Reshaping a minibinder for an ArsR family regulator

The starting design is a 78-residue minibinder whose three helices lie against a mostly helical surface of its target, a bacterial ArsR family transcriptional regulator.

Target sequence: MESATATRMFEALSSPVRLAVFRRLVREGPEGMVASAIAEALDLPPTNLSFHLKNLSQAGLVSATQEGRFQRYRAHVEVMVELISYLAEDCCAGAFEQCIELPLPTAPGRRRSTTRPARPVTRPTR

Starting binder: MSEERRRQLRELQRKMTRALARLERAAARRGAEDSEARERIIDALVELFLDILEAVASGKYDIEAVAEAFDRAFRRRR

Here is the predicted structure of the unmutated complex.
């Protein structure tokens, strides 16, 4: 995955509205939803949704097909997985010197030894 | 839901948890100009993974297809 492609996807998902749209499509399944159903499910004005769907589509996160007079949008879960892999795996240029085998986080075992929660306020939970 | 499907879901969940932990570690190493933006994206990715798991568990997605996408994306040094 190219850096510019990942950047566009990252920016697309940084909007709370676009994230909600994408999540709704993921939860719907591979057949997706027509645009009017998305607008109704999320209580969004259709013109507002149209701009967000265009952004998501240009980022490659969703695709549209025409069904008669309506557009059906589908989330590309595979592309989302690739974005996460790209963000999680730096090049070996200094970030992870052991690119040959990256140690997995030892979340369960390590925290049990001394301090189970790394921070009691990992998130202020607000 | 069959026992085999439940086992496959658990395995997929472990792959996703591992991927998110790598992302969190990578974000921490870049460190510093941190950002609430980075935290928001990590939170969003966690929520998206939970959505994918639920959709797979309810039968909307083929579990093998999703697992294959994960294996493919993380196959850096197969």
């Amino acid at each position: 995955m190219e850096s510019a492609t990942a950047t566009r996807m990252f920016e697309a998902l940084s909007s709370p509205v676009r994230l909600a749209v994408f999540r709704r499509l993921v939860r719907e399944g591979p057949e997706g939803m027509v645009a009017s159903a998305i607008a109704e499910a999320l209580d969004l004005p259709p013109t507002n949704l149209s701009f967000h769907l265009k952004n998501l589509s240009q980022a490659g996160l969703v695709s549209a097909t025409q069904e008669g007079r309506f557009q059906r949008y589908r989330a590309h879960v595979e592309v989302m997985v690739e974005l996460i892999s790209y963000l999680a795996e730096d090049c070996c240029a200094g970030a992870f010197e052991q690119c040959i085998e990256l140690p997995l986080p030892t979340a369960p075992g390590r925290r049990r030894s001394t301090t189970r929660p790394a921070r009691p306020v990992t998130r202020p939970t607000r | 839901m069959s026992e085999e499907r439940r086992r496959q879901l658990r395995e997929l969940q472990r792959k996703m948890t591992r991927a998110l932990a790598r992302l969190e570690r990578a974000a921490a190493r870049r460190g510093a100009e941190d950002s609430e933006a980075r935290e928001r994206i990590i939170d969003a990715l966690v929520e998206l993974f939970l959505d994918i798991l639920e959709a797979v568990a309810s039968g909307k997605y083929d579990i093998e297809a999703v697992a294959e996408a994960f294996d493919r994306a993380f196959r850096r040094r197969r």

The binder's second helix sets I41, L45, L48, F49 and I52 against a hydrophobic stretch that includes target F10, L19, M80 and I84, while binder E47 and D51 form salt bridges with target arginines. The first helix rests near target L87 and A88, and the third covers target V81. All structures and outcomes here are computed predictions, unverified by measurement. Each variant builds on the best binder so far, called the working design.

If the working design acquires A55->I, which way does binding move? Sharply downward, the prediction suggests. Binder A55, on the second helix, only grazes target V26 and R27. With isoleucine there, no reliable bound arrangement emerges, which hints at too little room for a branched side chain.

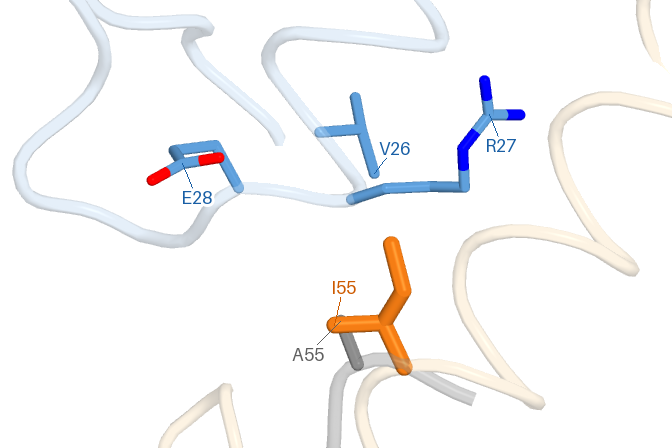
A55->I near target V26, R27 and E28, with the old side chain gray, the new one orange and target residues blue. These views use one predicted model apiece and draw its polar contacts as dashes; the discussion ignores those that don't recur across predictions.

Would the binder bind better or worse after I52->L? Better, by prediction. Both side chains sit against target V77 and M80 from the second helix, but the binder settles differently. Leucine branches farther from the backbone and may fit this nonpolar patch more comfortably. L52 joins the working design.

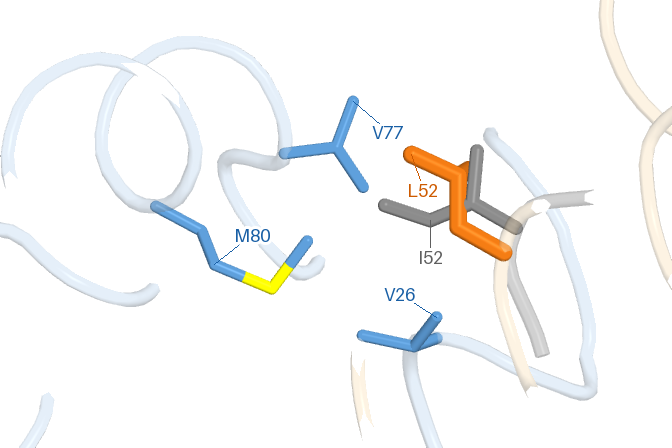
I52->L beside target V26, V77 and M80.

True or false: L52->I/R72->N strengthens binding? False; predicted binding weakens. Isoleucine still meets target V77 and M80, while asparagine on the third helix gives up a salt bridge to target E78. Undoing the previous gain could account for the drop, so the bridge's value is unclear.

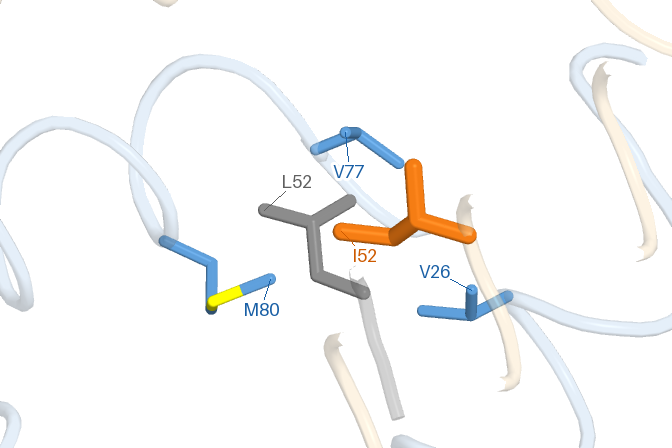
L52->I with target V26, V77 and M80.

Would you expect R22->I/L48->I to help the binder engage? No, modelled engagement seems unaffected. On the first helix, I22 adds target C91 and I100 to an existing contact with F96. On the second, I48 keeps leucine's partners and adds target L13. Touching more residues brings no clear benefit, and neither change is kept.

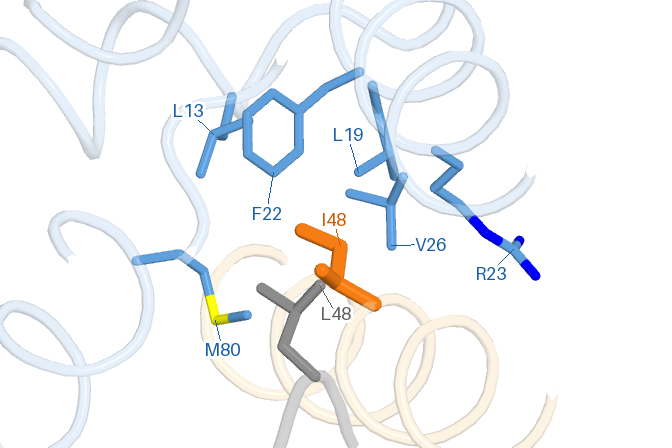
L48->I among target L13, L19, F22, R23 and M80.

Should I prioritize R25->V/L52->A when choosing binders to make? No; predicted binding falls steeply. V25, on the first helix, keeps its contact with target C91 and adds L102, but A52 scarcely reaches target V77 and M80. Losing leucine's packing is the likelier cause, though the changes are not separated.

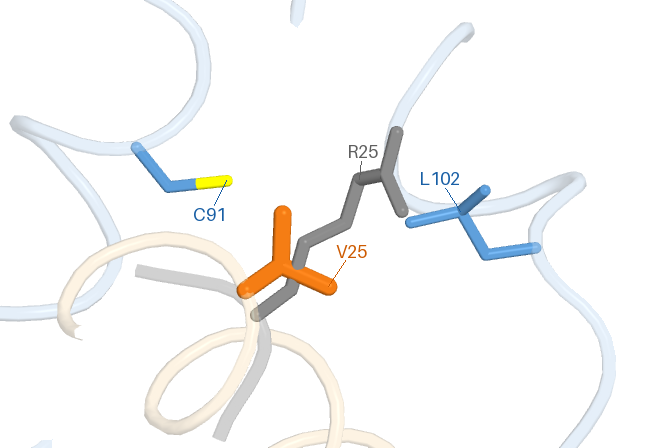
R25->V next to target C91 and L102.

Suppose the working design gains A67->I/A69->V: where does predicted binding go? Upward, most likely. Both sit on the third helix. Valine retains alanine's contact with target E78 and extends to the nonpolar V81, while position 67 has no stable partner before or after. Extra interface packing or an effect within the binder could be responsible, and both changes carry forward.

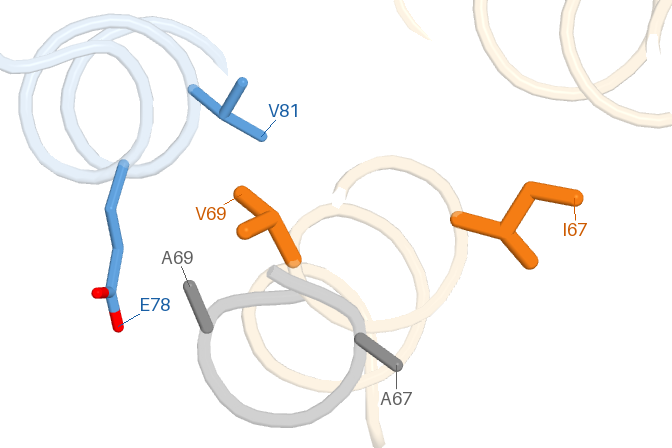
A67->I/A69->V with target E78 and V81.

Would the binder bind better or worse after Y61->K? Much worse, the prediction says. From a binder loop, tyrosine hydrogen bonds to the backbone of target V26 and lies against G29, P30 and V77. The lysine variant finds no convincing placement, probably because a flexible, charged chain cannot replace that ring and hydroxyl.

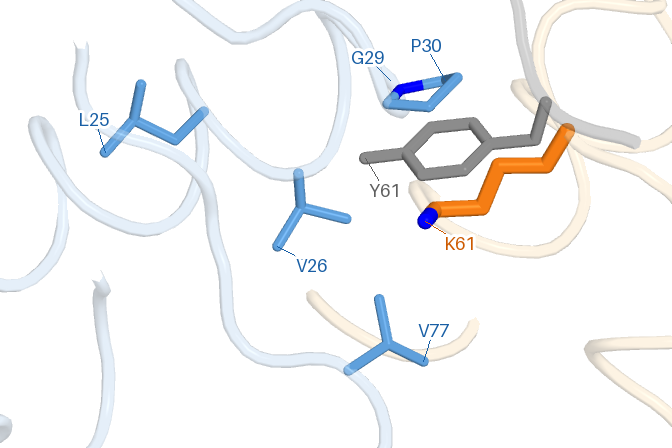
Y61->K near target V26, G29, P30 and V77.

Is it true that A37->Y strengthens binding? No, computed binding gets weaker. This second-helix alanine makes no lasting target contact, whereas tyrosine reaches target F10 and S14. The binder also moves, so accommodating the ring may compromise the fit elsewhere.

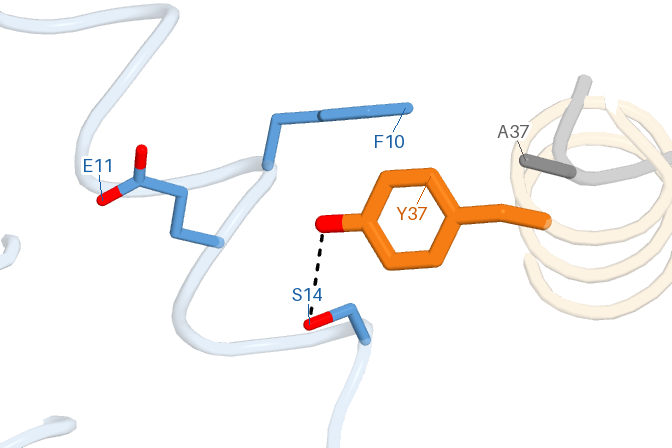
A37->Y beside target F10, E11 and S14.

Would F70->Y help the binder engage its target? No, it is expected to hinder engagement. Phenylalanine on the third helix rests on target V81, which tyrosine only brushes. The added hydroxyl may be unwelcome in these nonpolar surroundings.

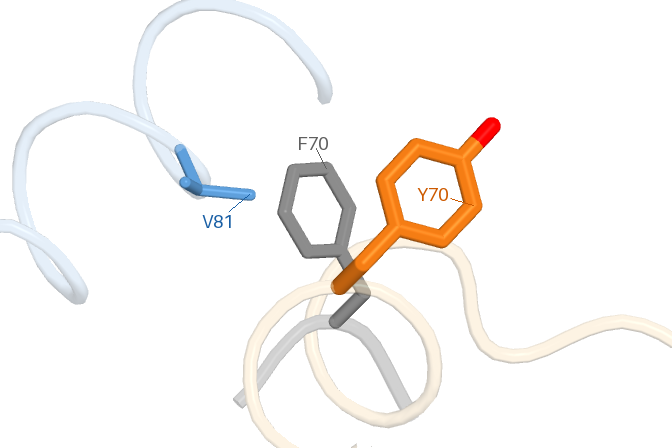
F70->Y next to target V81.

Does A73->G deserve priority? No, predicted binding falls. Glycine preserves the backbone hydrogen bond to target S85 but loses alanine's packing against V81 and E82. New contacts from binder L23 and F74 apparently fail to compensate, and glycine may also loosen the third helix.

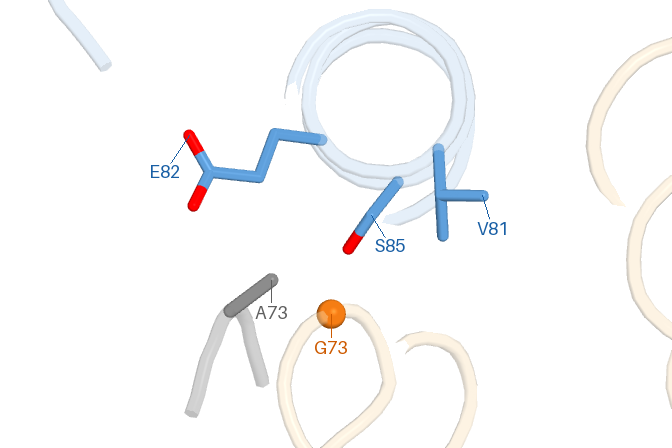
A73->G with target V81, E82 and S85.

If the working design takes on A44->M/L50->G, where does binding head? Probably nowhere; the prediction stays flat. Methionine extends position 44's reach from target L19 to F10 and L13, while position 50 has no settled partner either way. Glycine could offset a gain by destabilizing the second helix, or both changes could be neutral. Neither is adopted.

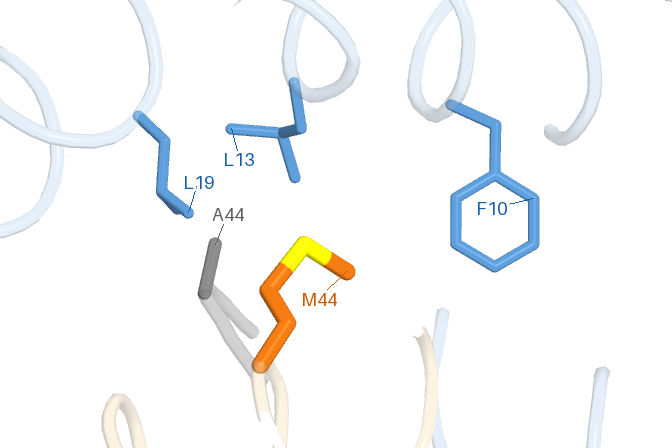
A44->M among target F10, L13 and L19.

Would the binder do better or worse with F70->L/F74->Y? Worse, according to the prediction. Leucine still touches target V81. Farther along the third helix, Y74 gains a hydrogen bond to the backbone of target S85 but lets go of I84. That trade may be poor, or the missing ring at binder position 70 may matter.

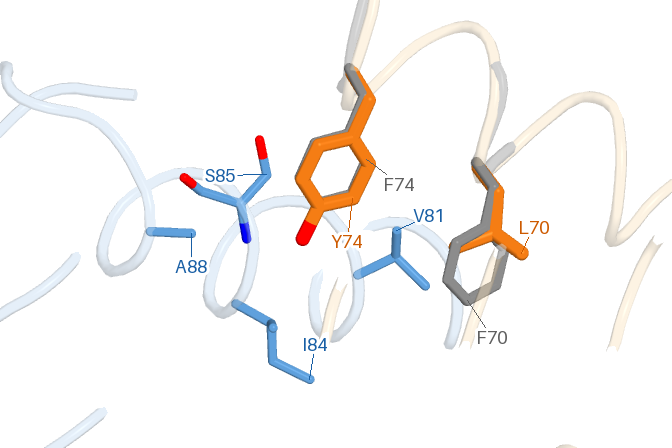
F70->L/F74->Y near target V81, I84, S85 and A88.

True or false: L50->S tightens binding? False; modelled binding is essentially unchanged. Neither leucine nor serine holds a contact with the target, which may be why a small polar residue is tolerated. The working design keeps leucine.

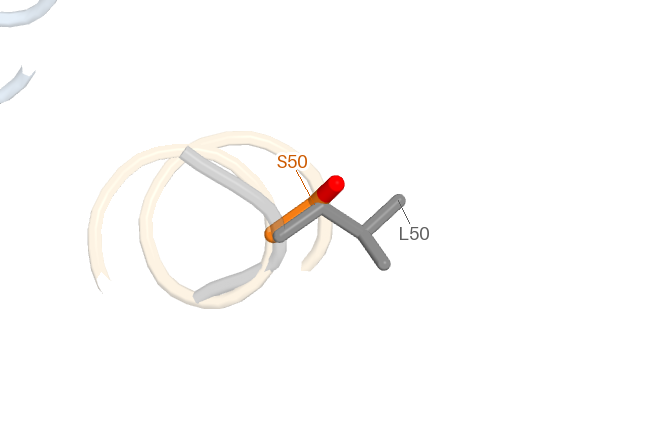
L50->S, with no target residue near enough to draw.

Would you expect A21->E/I41->P to aid engagement? No, it is predicted to hinder it badly. Position 21, on the first helix, remains without a stable partner. P41 keeps target F10 but exchanges L13 for L104. Proline lacks the backbone hydrogen a helix relies on, so distortion of the second helix is plausible, though the glutamate may contribute.

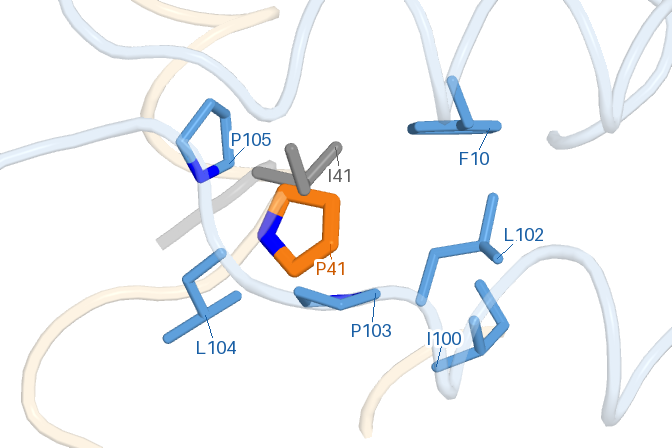
I41->P near target F10, I100, L102 and L104.

Should Q13->H/L50->Q move up the list of binders to make? There is no particular reason; predicted binding holds level. Position 13, on the first helix, forms no persistent target contact as either glutamine or histidine. Q50 picks up target P105 without evident benefit, and the pair is left behind.

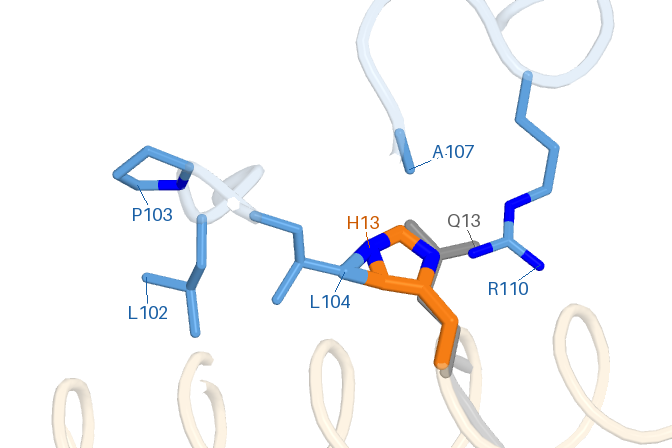
Q13->H with target L102, P103, L104, A107 and R110.

Which direction would R72->Y take predicted binding? Most likely it stays flat. Arginine's salt bridge to target E78 gives way to a glancing touch on E82. The bridge therefore looks dispensable, although R72 stays in the working design.

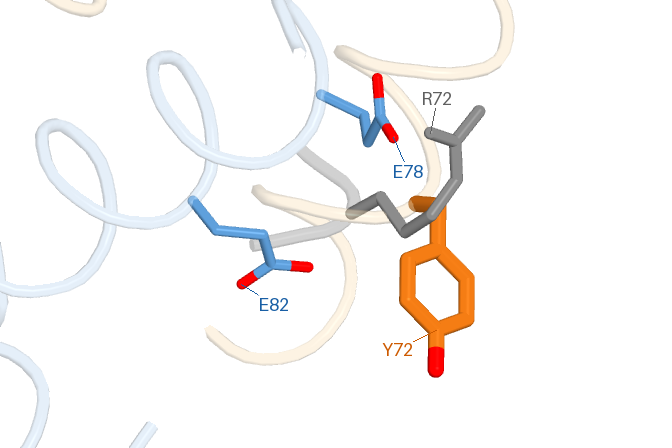
R72->Y beside target E78 and E82.

Would the binder bind better or worse after L9->F/L23->I? Worse, as modelled. Both lie on the first helix, where position 9 has no regular target contact before or after. I23 adds target I84 and A88 to leucine's contact with L87, and the binder repositions. These contacts do not explain the decline.

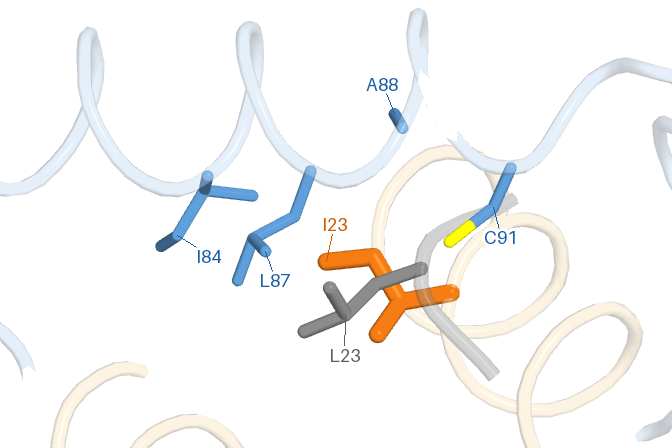
L23->I among target I84, L87, A88 and C91.

True or false: L45->A strengthens binding? True, predicted binding improves. Alanine still meets target I84, and as the binder shifts, its D51 gains packing against target R23. The smaller side chain may let the second helix seat more snugly. A45 enters the working design.

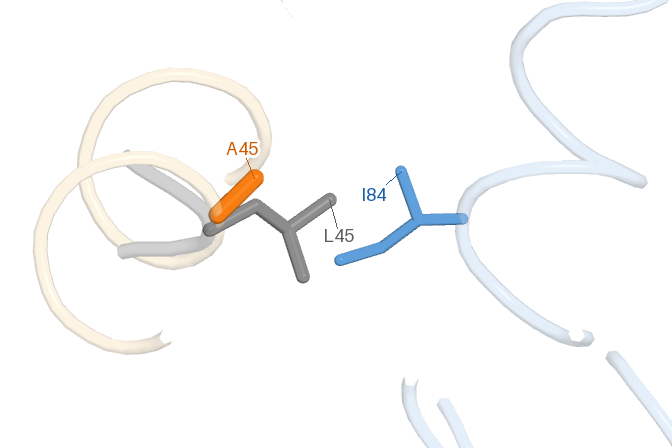
L45->A next to target I84.

Would A55->L/R72->E help the binder engage? No, the expected effect is a large loss. Leucine presses on target R27 and G29, while E72 loses arginine's faint contact with target E78. Binder L48 slides from target L19 to V26, and binder D51 and L52 lose packing on target R23 and V26, respectively. Crowding at position 55 would match the earlier isoleucine result, though glutamate near an acidic patch may also hurt.

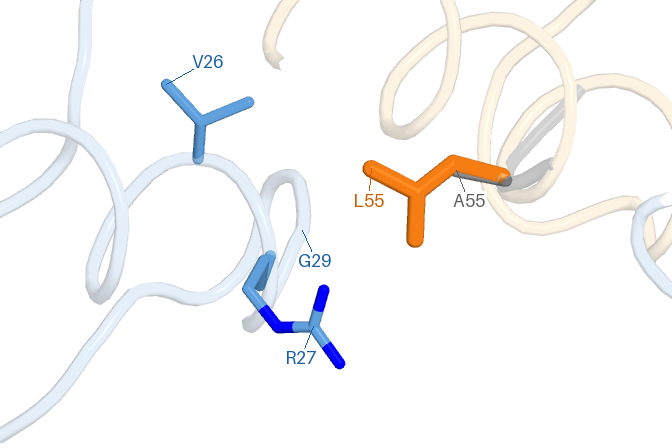
A55->L beside target V26, R27 and G29.

The best design overall carries L45->A/I52->L/A67->I/A69->V. It has a confidently modelled interface and is predicted to bind far better than the starting design.

Final binder: MSEERRRQLRELQRKMTRALARLERAAARRGAEDSEARERIIDAAVELFLDLLEAVASGKYDIEAVIEVFDRAFRRRR

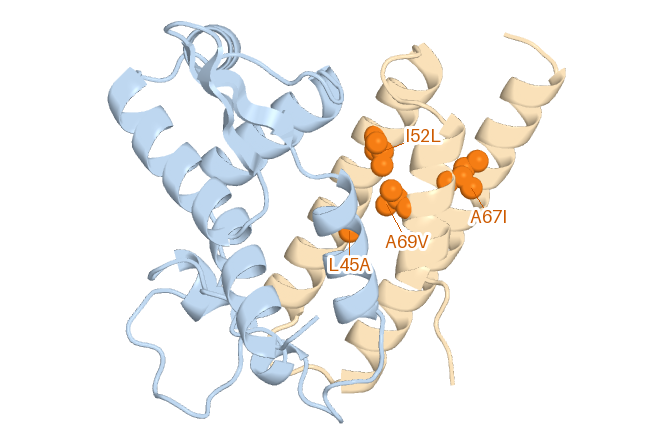
The whole final complex, with the target pale blue, the binder pale orange and side chains that differ from the start as orange spheres.

For this target, the predictions favor a hydrophobic second helix with carefully sized side chains. Binder L48 and F49 cover the surface around target M80, position 52 does best with leucine among the residues tried, and alanine suits positions 45 and 55. Alongside them, acidic E47 and D51 pair with target R23 and R27, though no variant tests those bridges. In the binder's loop, Y61 supplies a ring and a hydrogen bond that lysine does not appear to replace.

On the third helix, the predictions favor F70, A73 and F74 against the patch formed by target V81, I84 and S85, with binder I67 and V69 supported only as a pair. Binder positions 50 and 72 appear more forgiving. The computed outcomes argue against bulk at 37 or 55, tyrosine at 70 and glycine at 73 and, less directly because of paired changes, against proline at 41 and alanine at 52. Added contacts alone are a poor guide: predicted binding seems to depend more on whether each side chain fits the space the target offers.